The starting design is a nanobody of 115 residues, modelled against the sulfur reduction protein DsrE from the Asgard group. It lies across a target helix and reaches onto neighbouring strands and loops. All structures and binding effects described here come from computation, and none has been measured.

Target sequence: MEMERVLIIFRKGPYGHINSLEGIRIAQGLLVLDVEADAVFIDDGVFNLVKDQNPTGIGHHSVMGALEAMHRYDIPIFACKQSMQKRGLTIEDIDPALEVKVISLEELSDLLLQAEATIAL

Starting nanobody: QVQLVESGGGLVQAGGSLRLSCAASGFTSSILIMAWYRQAPGKEREWVAAIIPRSDYIKYADSVKGRFTISRDNAKNTVYLQMNSLKPEDTAVYYCYVLGSGDYWGQGTQVTVSA

In silico complex, binder last:
Amino acid sequence: MEMERVLIIFRKGPYGHINSLEGIRIAQGLLVLDVEADAVFIDDGVFNLVKDQNPTGIGHHSVMGALEAMHRYDIPIFACKQSMQKRGLTIEDIDPALEVKVISLEELSDLLLQAEATIAL
Amino acid sequence: QVQLVESGGGLVQAGGSLRLSCAASGFTSSILIMAWYRQAPGKEREWVAAIIPRSDYIKYADSVKGRFTISRDNAKNTVYLQMNSLKPEDTAVYYCYVLGSGDYWGQGTQVTVSA
Repeated sequence: MEMERVLIIFRKGPYGHINSLEGIRIAQGLLVLDVEADAVFIDDGVFNLVKDQNPTGIGHHSVMGALEAMHRYDIPIFACKQSMQKRGLTIEDIDPALEVKVISLEELSDLLLQAEATIAL
Repeated sequence: QVQLVESGGGLVQAGGSLRLSCAASGFTSSILIMAWYRQAPGKEREWVAAIIPRSDYIKYADSVKGRFTISRDNAKNTVYLQMNSLKPEDTAVYYCYVLGSGDYWGQGTQVTVSA
């Protein structure tokens, strides 16, 4: 049985926003509805994926825990290569536990075209 | 305190229609998903229709496509289920579900479809 796929687009960084937590909750909710989700981080959204240097702190740590949970539910996590490059980020800056796939603009276009719907945050 | 209040259930003959409503109140954060589930006697609860308020995404279970329509009133945090061409197989308790800061369920409303 082929399930529908929805692409969730994370555009905003982790600080001062709850958008990332809301997006993760939507992704988990879609699975209950027999809809698979892909998560892609673009623009400032790529900052959500950066390693948390203060593992006992609040703030950004709560988003990282939610991201790790999303990975455990087998929701693929993608990051836009161009967005990372413009912000001086490389794969070494990204939390390896998330198993993020860094993708080109062409690959991002393919995700958009294949998705049954998109939810931009 | 979060409350979900369902209404619109009842007894109807096969081929008839009913409109369910679920008024959501007491939410201090965004409502992320609104959905209808149903549970027939002796069966597992199953989802029927869902809508994501932030987007145009709506999904229906295959068993109700073309007969049921989910909608919402943005101003009132109310979700509706228009049920047309009802069948005896649609007989169940219908529950409103909302995903927000947590998972919230209504008390359910009985829908009975007689042959």

Numbering runs sequentially along each chain and follows no antibody scheme. In the binder's CDR1, Ser30, Leu32 and Ile33 meet the target helix between Glu22 and Gly29. In CDR2, Ile52 and Tyr57 cover a hydrophobic patch around target Leu30, while Arg54 and Lys59 pair with target glutamates. Binder Trp47 and Ala50 lie against target Leu33, and CDR3 passes target Arg25. Each new design is made from the best so far, the incumbent, and judged against it.

The first design has glycine in place of Leu32 and asparagine in place of Arg54. The leucine rests on target Glu22, Arg25 and Ile26; the arginine forms a salt bridge with Glu22 and touches Leu121. The pair is predicted to be severely damaging. No reliable pose emerges, perhaps because glycine leaves the helix uncovered, although the two effects cannot be separated.

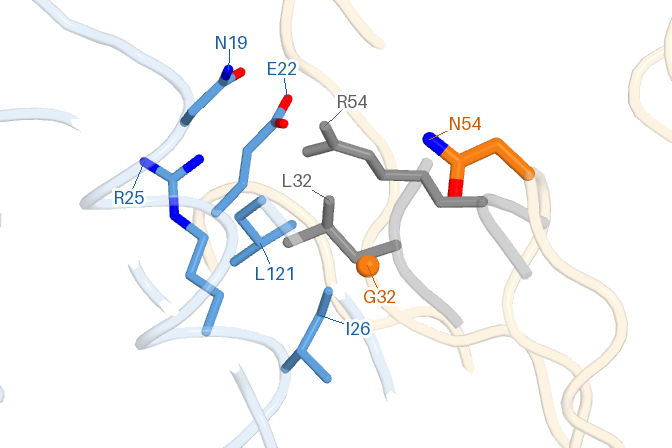
Glycine in place of Leu32 and asparagine in place of Arg54 near target Glu22, Arg25 and Ile26, with old side chains gray, new ones orange and target residues blue. The close-ups each come from a single predicted structure, whose polar contacts are dashed; the description keeps to bonds found in a majority of the models.

Histidine in place of Lys59 alters a residue that lies against target Val35 and makes a salt bridge with Glu4. The mutation is predicted to be advantageous, and this design becomes the incumbent. Histidine keeps both neighbours, hydrogen bonds to Glu4, and adds packing and a backbone hydrogen bond at target Leu33. A compact polar ring seems to suit this site better than a flexible charged chain.

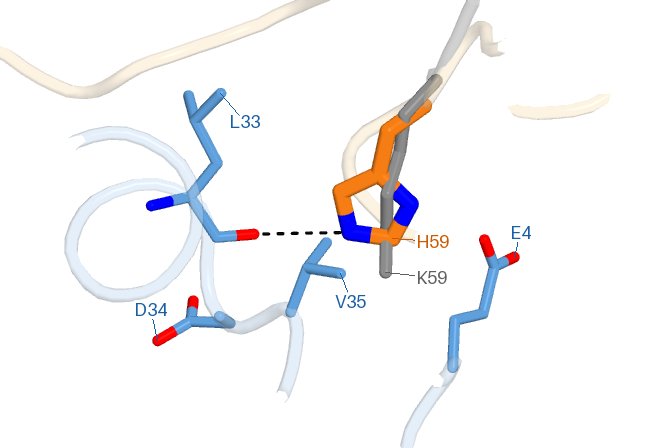
Histidine in place of Lys59, beside target Glu4, Leu33 and Val35.

In CDR3, methionine in place of Leu99 comes with alanine in place of Ser101. Both old residues meet target Arg25, leucine by packing and serine by a backbone hydrogen bond. The combination is predicted to be advantageous and is carried forward. Methionine still lies against Arg25 and alanine only grazes it, but binder Asp103 gains a salt bridge to it. That pairing may explain the gain, though neither mutation can be credited alone.

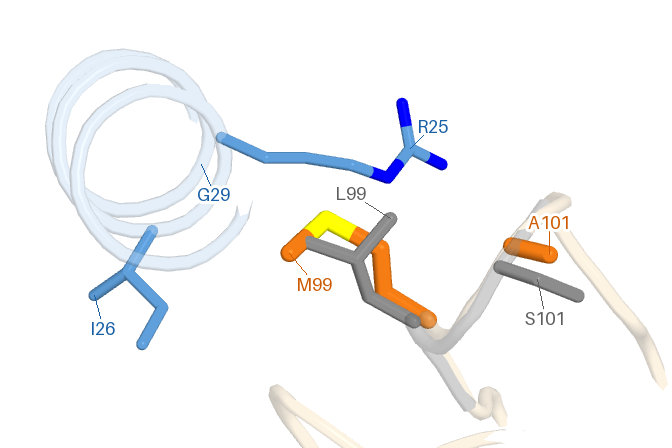
Methionine in place of Leu99 and alanine in place of Ser101, near target Arg25.

Next comes phenylalanine in place of His59, whose ring hydrogen bonds to target Glu4 and the Leu33 backbone. The predicted effect is highly damaging, and the binder cannot be placed with confidence. Phenylalanine is larger and cannot make those bonds, so a ring alone is apparently insufficient.

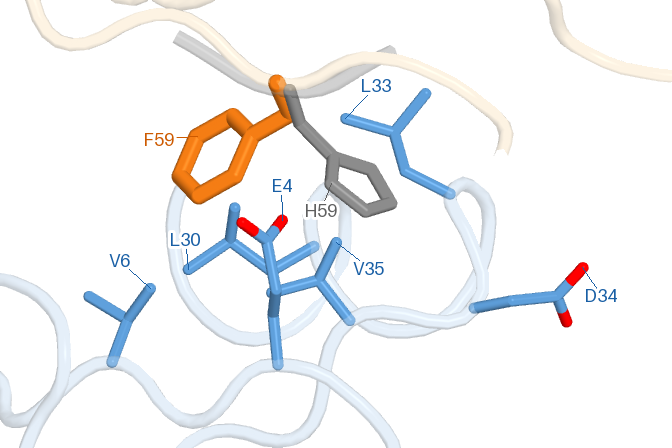
Phenylalanine in place of His59, among target Glu4, Leu33 and Val35.

Another design combines valine in place of His59, tyrosine in place of Met99 and tryptophan in place of Gly100. The histidine contacts target Glu4, Leu33 and Val35, while the other two meet Arg25. Together the mutations are predicted to be severely damaging. With no dependable structure, lost hydrogen bonds and crowding in CDR3 are only possible causes.

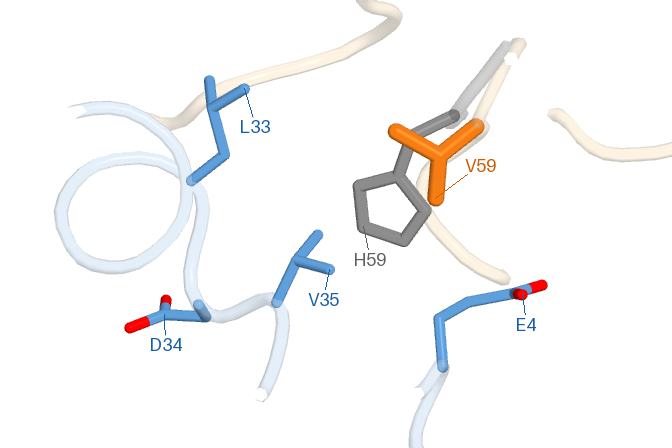
Valine in place of His59, near target Glu4, Leu33 and Val35.

Tyrosine in place of Gly100 is paired with glutamine in place of Ala101. The glycine backbone hydrogen bonds to target Arg25, which the alanine hardly reaches. This design is predicted to be strongly damaging. Both new residues merely brush Arg25, and binder Ile33 loses contact with target Leu33, suggesting that the larger side chains shift the loop.

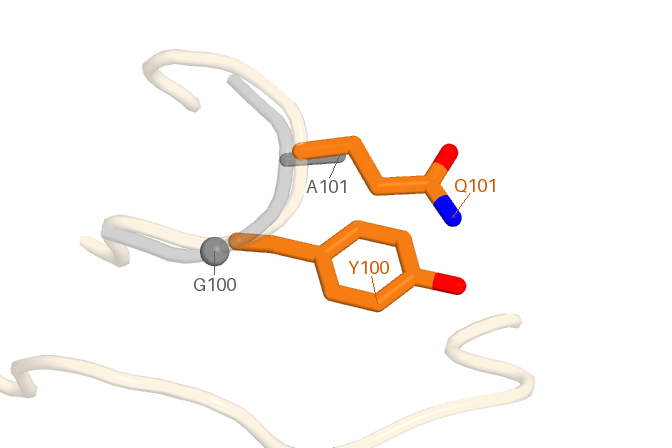
Tyrosine in place of Gly100 and glutamine in place of Ala101, with no target residue near enough to draw.

The following design carries isoleucine in place of Arg54, glycine in place of Asp56 and threonine in place of Gly100. The arginine pairs with target Glu22, the aspartate has no steady partner, and the glycine backbone bonds to target Arg25. Predicted to be advantageous, the set yields a new incumbent. Threonine keeps the backbone bond, and binder Ala101 and Gly102 add their own to Arg25. Ile54 only skims the target, Gly56 makes no lasting contact, and His59 loses its hydrogen bond to target Glu4. A better arranged CDR3 may outweigh the losses, but which mutation is responsible is unresolved.

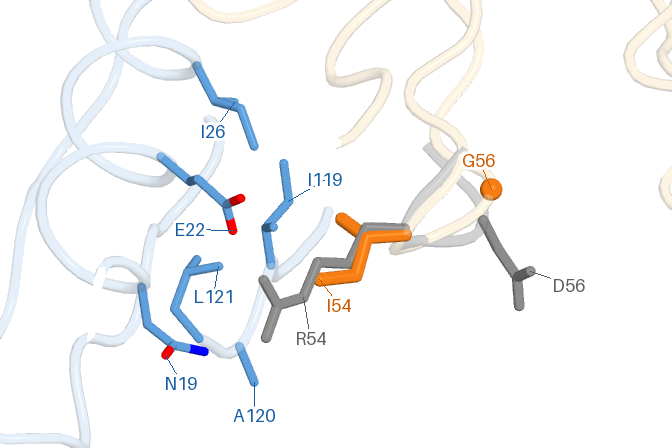
Isoleucine in place of Arg54 and glycine in place of Asp56, with target Glu22, Ile119 and Leu121.

Tryptophan in place of Ile33, glutamate in place of His59 and tryptophan in place of Tyr97 are introduced together. The isoleucine touches target Gly29 and Leu33, the histidine adjoins Glu4, and the tyrosine grazes Arg25. The prediction is severely damaging, with no credible pose. Tryptophan may crowd the helix, and glutamate may repel target Glu4.

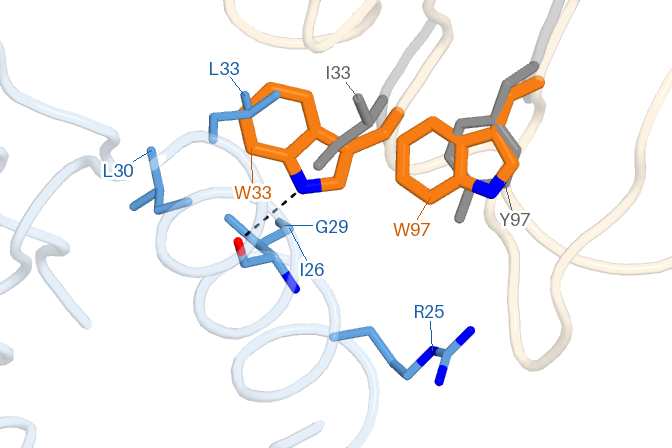
Tryptophan in place of both Ile33 and Tyr97, near target Arg25, Gly29 and Leu33.

Histidine in place of Tyr57 changes a residue that hydrogen bonds to target Glu4 and covers Val6, Leu30, Val35 and Ala117. This single mutation is predicted to be highly damaging. The pose becomes uncertain, plausibly because the smaller, more polar ring cannot both fill the hydrophobic patch and reach the glutamate.

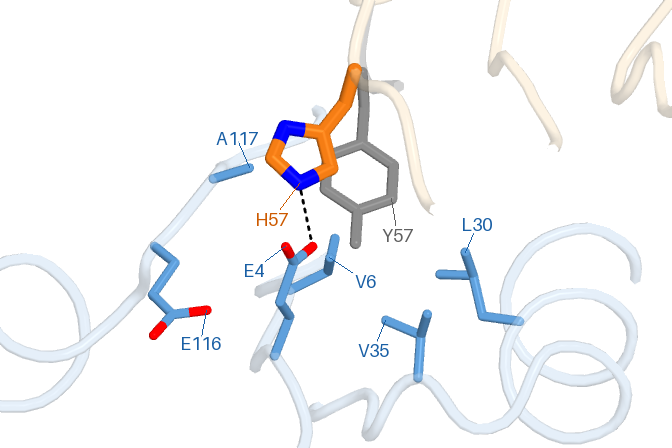
Histidine in place of Tyr57, among target Glu4, Val6, Leu30, Val35 and Ala117.

Tryptophan in place of Leu32 accompanies aspartate in place of Thr100. The leucine sits on the target helix, and the threonine backbone bonds to target Arg25. The pair is predicted to be strongly damaging and gives no trustworthy complex. The indole may be too large for the site, though aspartate could also disturb CDR3.

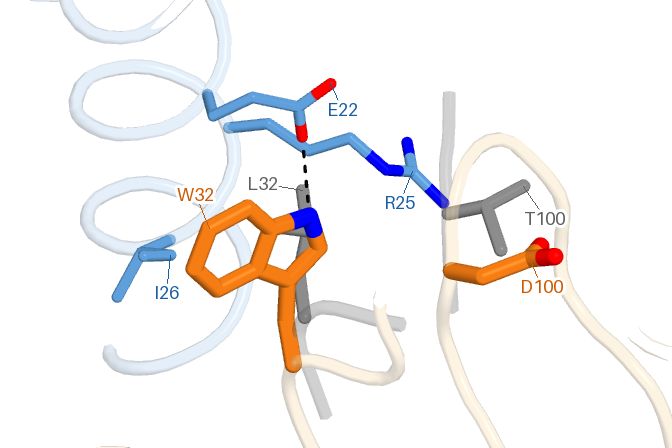
Tryptophan in place of Leu32 and aspartate in place of Thr100, beside target Glu22, Arg25 and Ile26.

Serine in place of Ala101 restores the starting residue where the backbone now bonds to target Arg25. The mutation is predicted to be tolerated, with no clear change, so the incumbent stays. Serine makes only glancing contact with Arg25, which suggests that this one bond is dispensable.

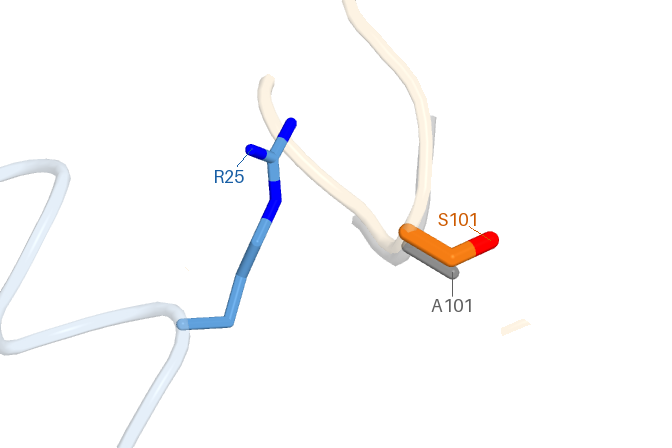
Serine in place of Ala101, beside target Arg25.

A further design has phenylalanine in place of Ile52, isoleucine in place of Tyr97 and arginine in place of Thr100. Ile52 nestles against target Ile26, Leu30 and Ile119; Tyr97 brushes target Arg25, and the Thr100 backbone bonds to it. The predicted result is severely damaging, and no pose is well supported. Overfilling the hydrophobic patch and bringing two arginines together are both plausible causes.

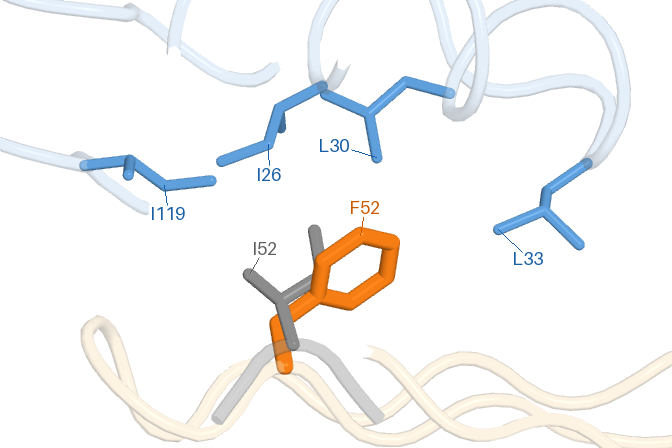
Phenylalanine in place of Ile52, laid onto the incumbent's pose near target Ile26, Leu30 and Ile119.

Glutamate in place of Gly102 adds a side chain to another residue whose backbone bonds to target Arg25. It is predicted to be neutral and is not carried forward. The backbone bond persists, but no salt bridge appears, so the added charge seems to go unused.

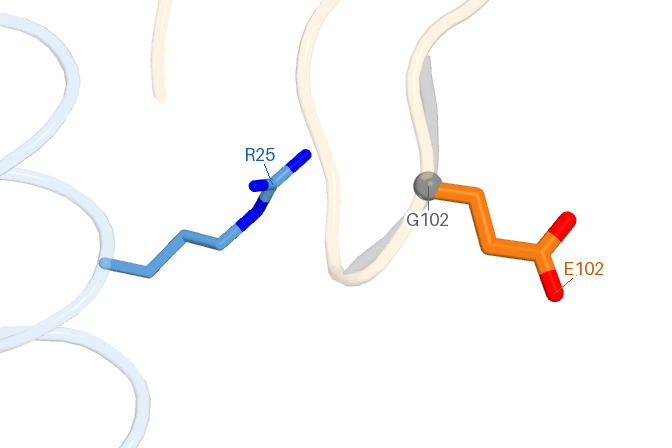
Glutamate in place of Gly102, beside target Arg25.

Glutamine in place of Asp103 puts an amide where a carboxylate pairs with target Arg25. The mutation is predicted to be highly damaging. Glutamine finds no steady partner, binder Thr100 and Ala101 lose their bonds to Arg25, and binder Ile33 parts from target Leu33. The salt bridge probably anchors the surrounding loop.

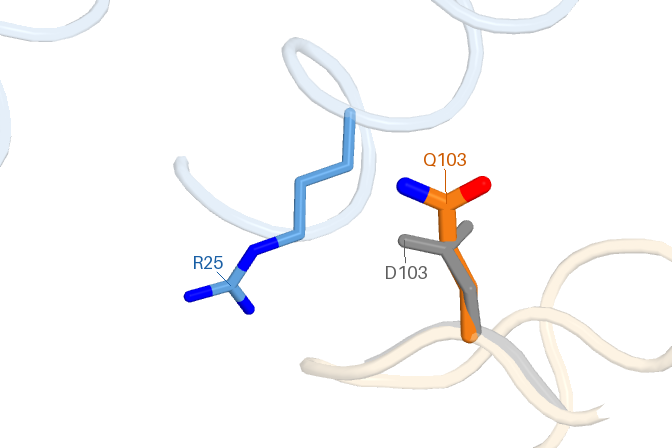
Glutamine in place of Asp103, near target Arg25.

Glycine in place of Ser30, asparagine in place of Leu32 and glycine in place of Ala101 make up the next design. The serine hydrogen bonds to target Glu22, the leucine covers the helix, and the alanine backbone bonds to Arg25. The combination is predicted to be severely damaging. All three new residues scarcely reach the target, and the CDR3 backbone releases Arg25, although His59 regains its bond to target Glu4. Lost hydrophobic packing and looser loops may both contribute.

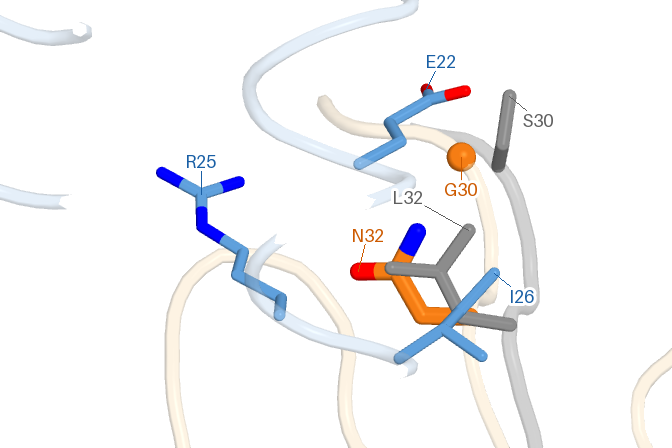
Asparagine in place of Leu32 and glycine in place of Ser30, near target Glu22, Arg25 and Ile26.

Phenylalanine in place of Ser30 exchanges the hydroxyl that bonds to target Glu22 for an aromatic ring. The predicted effect is damaging, though less so than in the preceding design. The ring rests against Glu22, but packing on a charged residue is probably a poor substitute for a hydrogen bond.

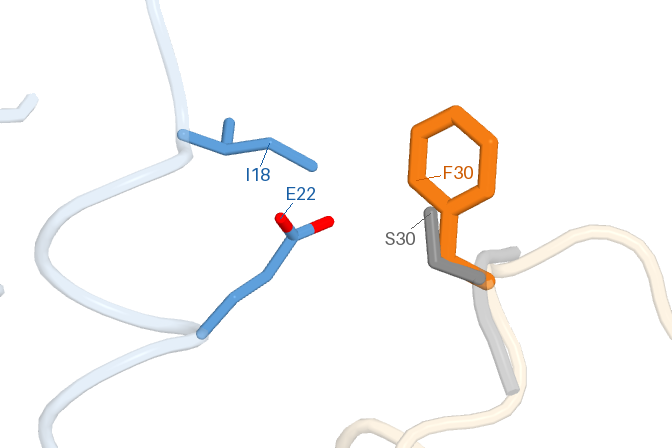
Phenylalanine in place of Ser30, beside target Ile18 and Glu22.

Tyrosine in place of Met99 alters a side chain that lies along target Arg25. This is predicted to be strongly damaging. Tyrosine keeps the contact and His59 again bonds to target Glu4, yet binder residues 100 to 102 all lose their backbone bonds to Arg25. The rigid ring likely displaces the arginine or the loop around it.

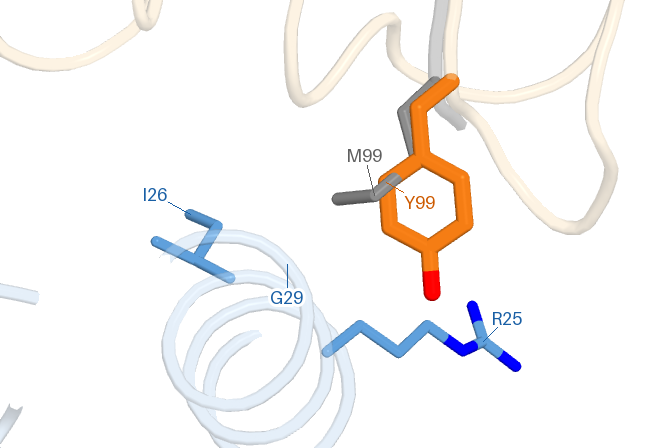
Tyrosine in place of Met99, near target Arg25, Ile26 and Gly29.

The best design overall is therefore the incumbent carrying Ile54, Gly56, His59, Met99, Thr100 and Ala101. Its interface is modelled with confidence, and its mutations together are predicted to be highly advantageous relative to the start.

Final nanobody: QVQLVESGGGLVQAGGSLRLSCAASGFTSSILIMAWYRQAPGKEREWVAAIIPISGYIHYADSVKGRFTISRDNAKNTVYLQMNSLKPEDTAVYYCYVMTAGDYWGQGTQVTVSA

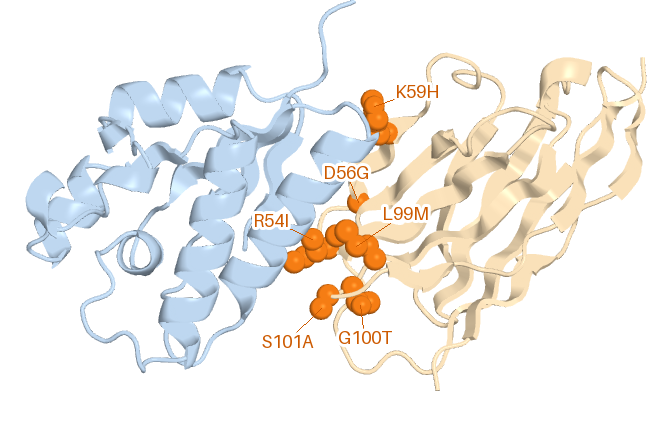
The whole final complex, with the target pale blue, the binder pale orange and side chains that differ from the start as orange spheres.

The predictions favor a binder that surrounds target Arg25 with aspartate at 103, a flexible nonpolar chain such as methionine at 99, and backbone hydrogen bonds from 100 to 102. Along the target helix they favor a small hydrogen bonding residue at binder position 30 and medium aliphatic chains at 32 and 33. Binder Ile52 and Tyr57 cover the hydrophobic patch, Trp47 and Ala50 meet target Leu33, and histidine is the best residue tried at 59. The evidence is firmest at binder positions 30, 57, 59, 99 and 103, where single mutations isolate an effect. Serine at 101 and glutamate at 102 are tolerated, and the salt bridge from position 54 appears expendable. The predictions disfavor removing the charge at 103, shortening the ring at 57, and placing phenylalanine at 30 or 59 or tyrosine at 99. Large aromatics at 32, 33, 52 and 100 also look unfavorable, though they appear only alongside other mutations.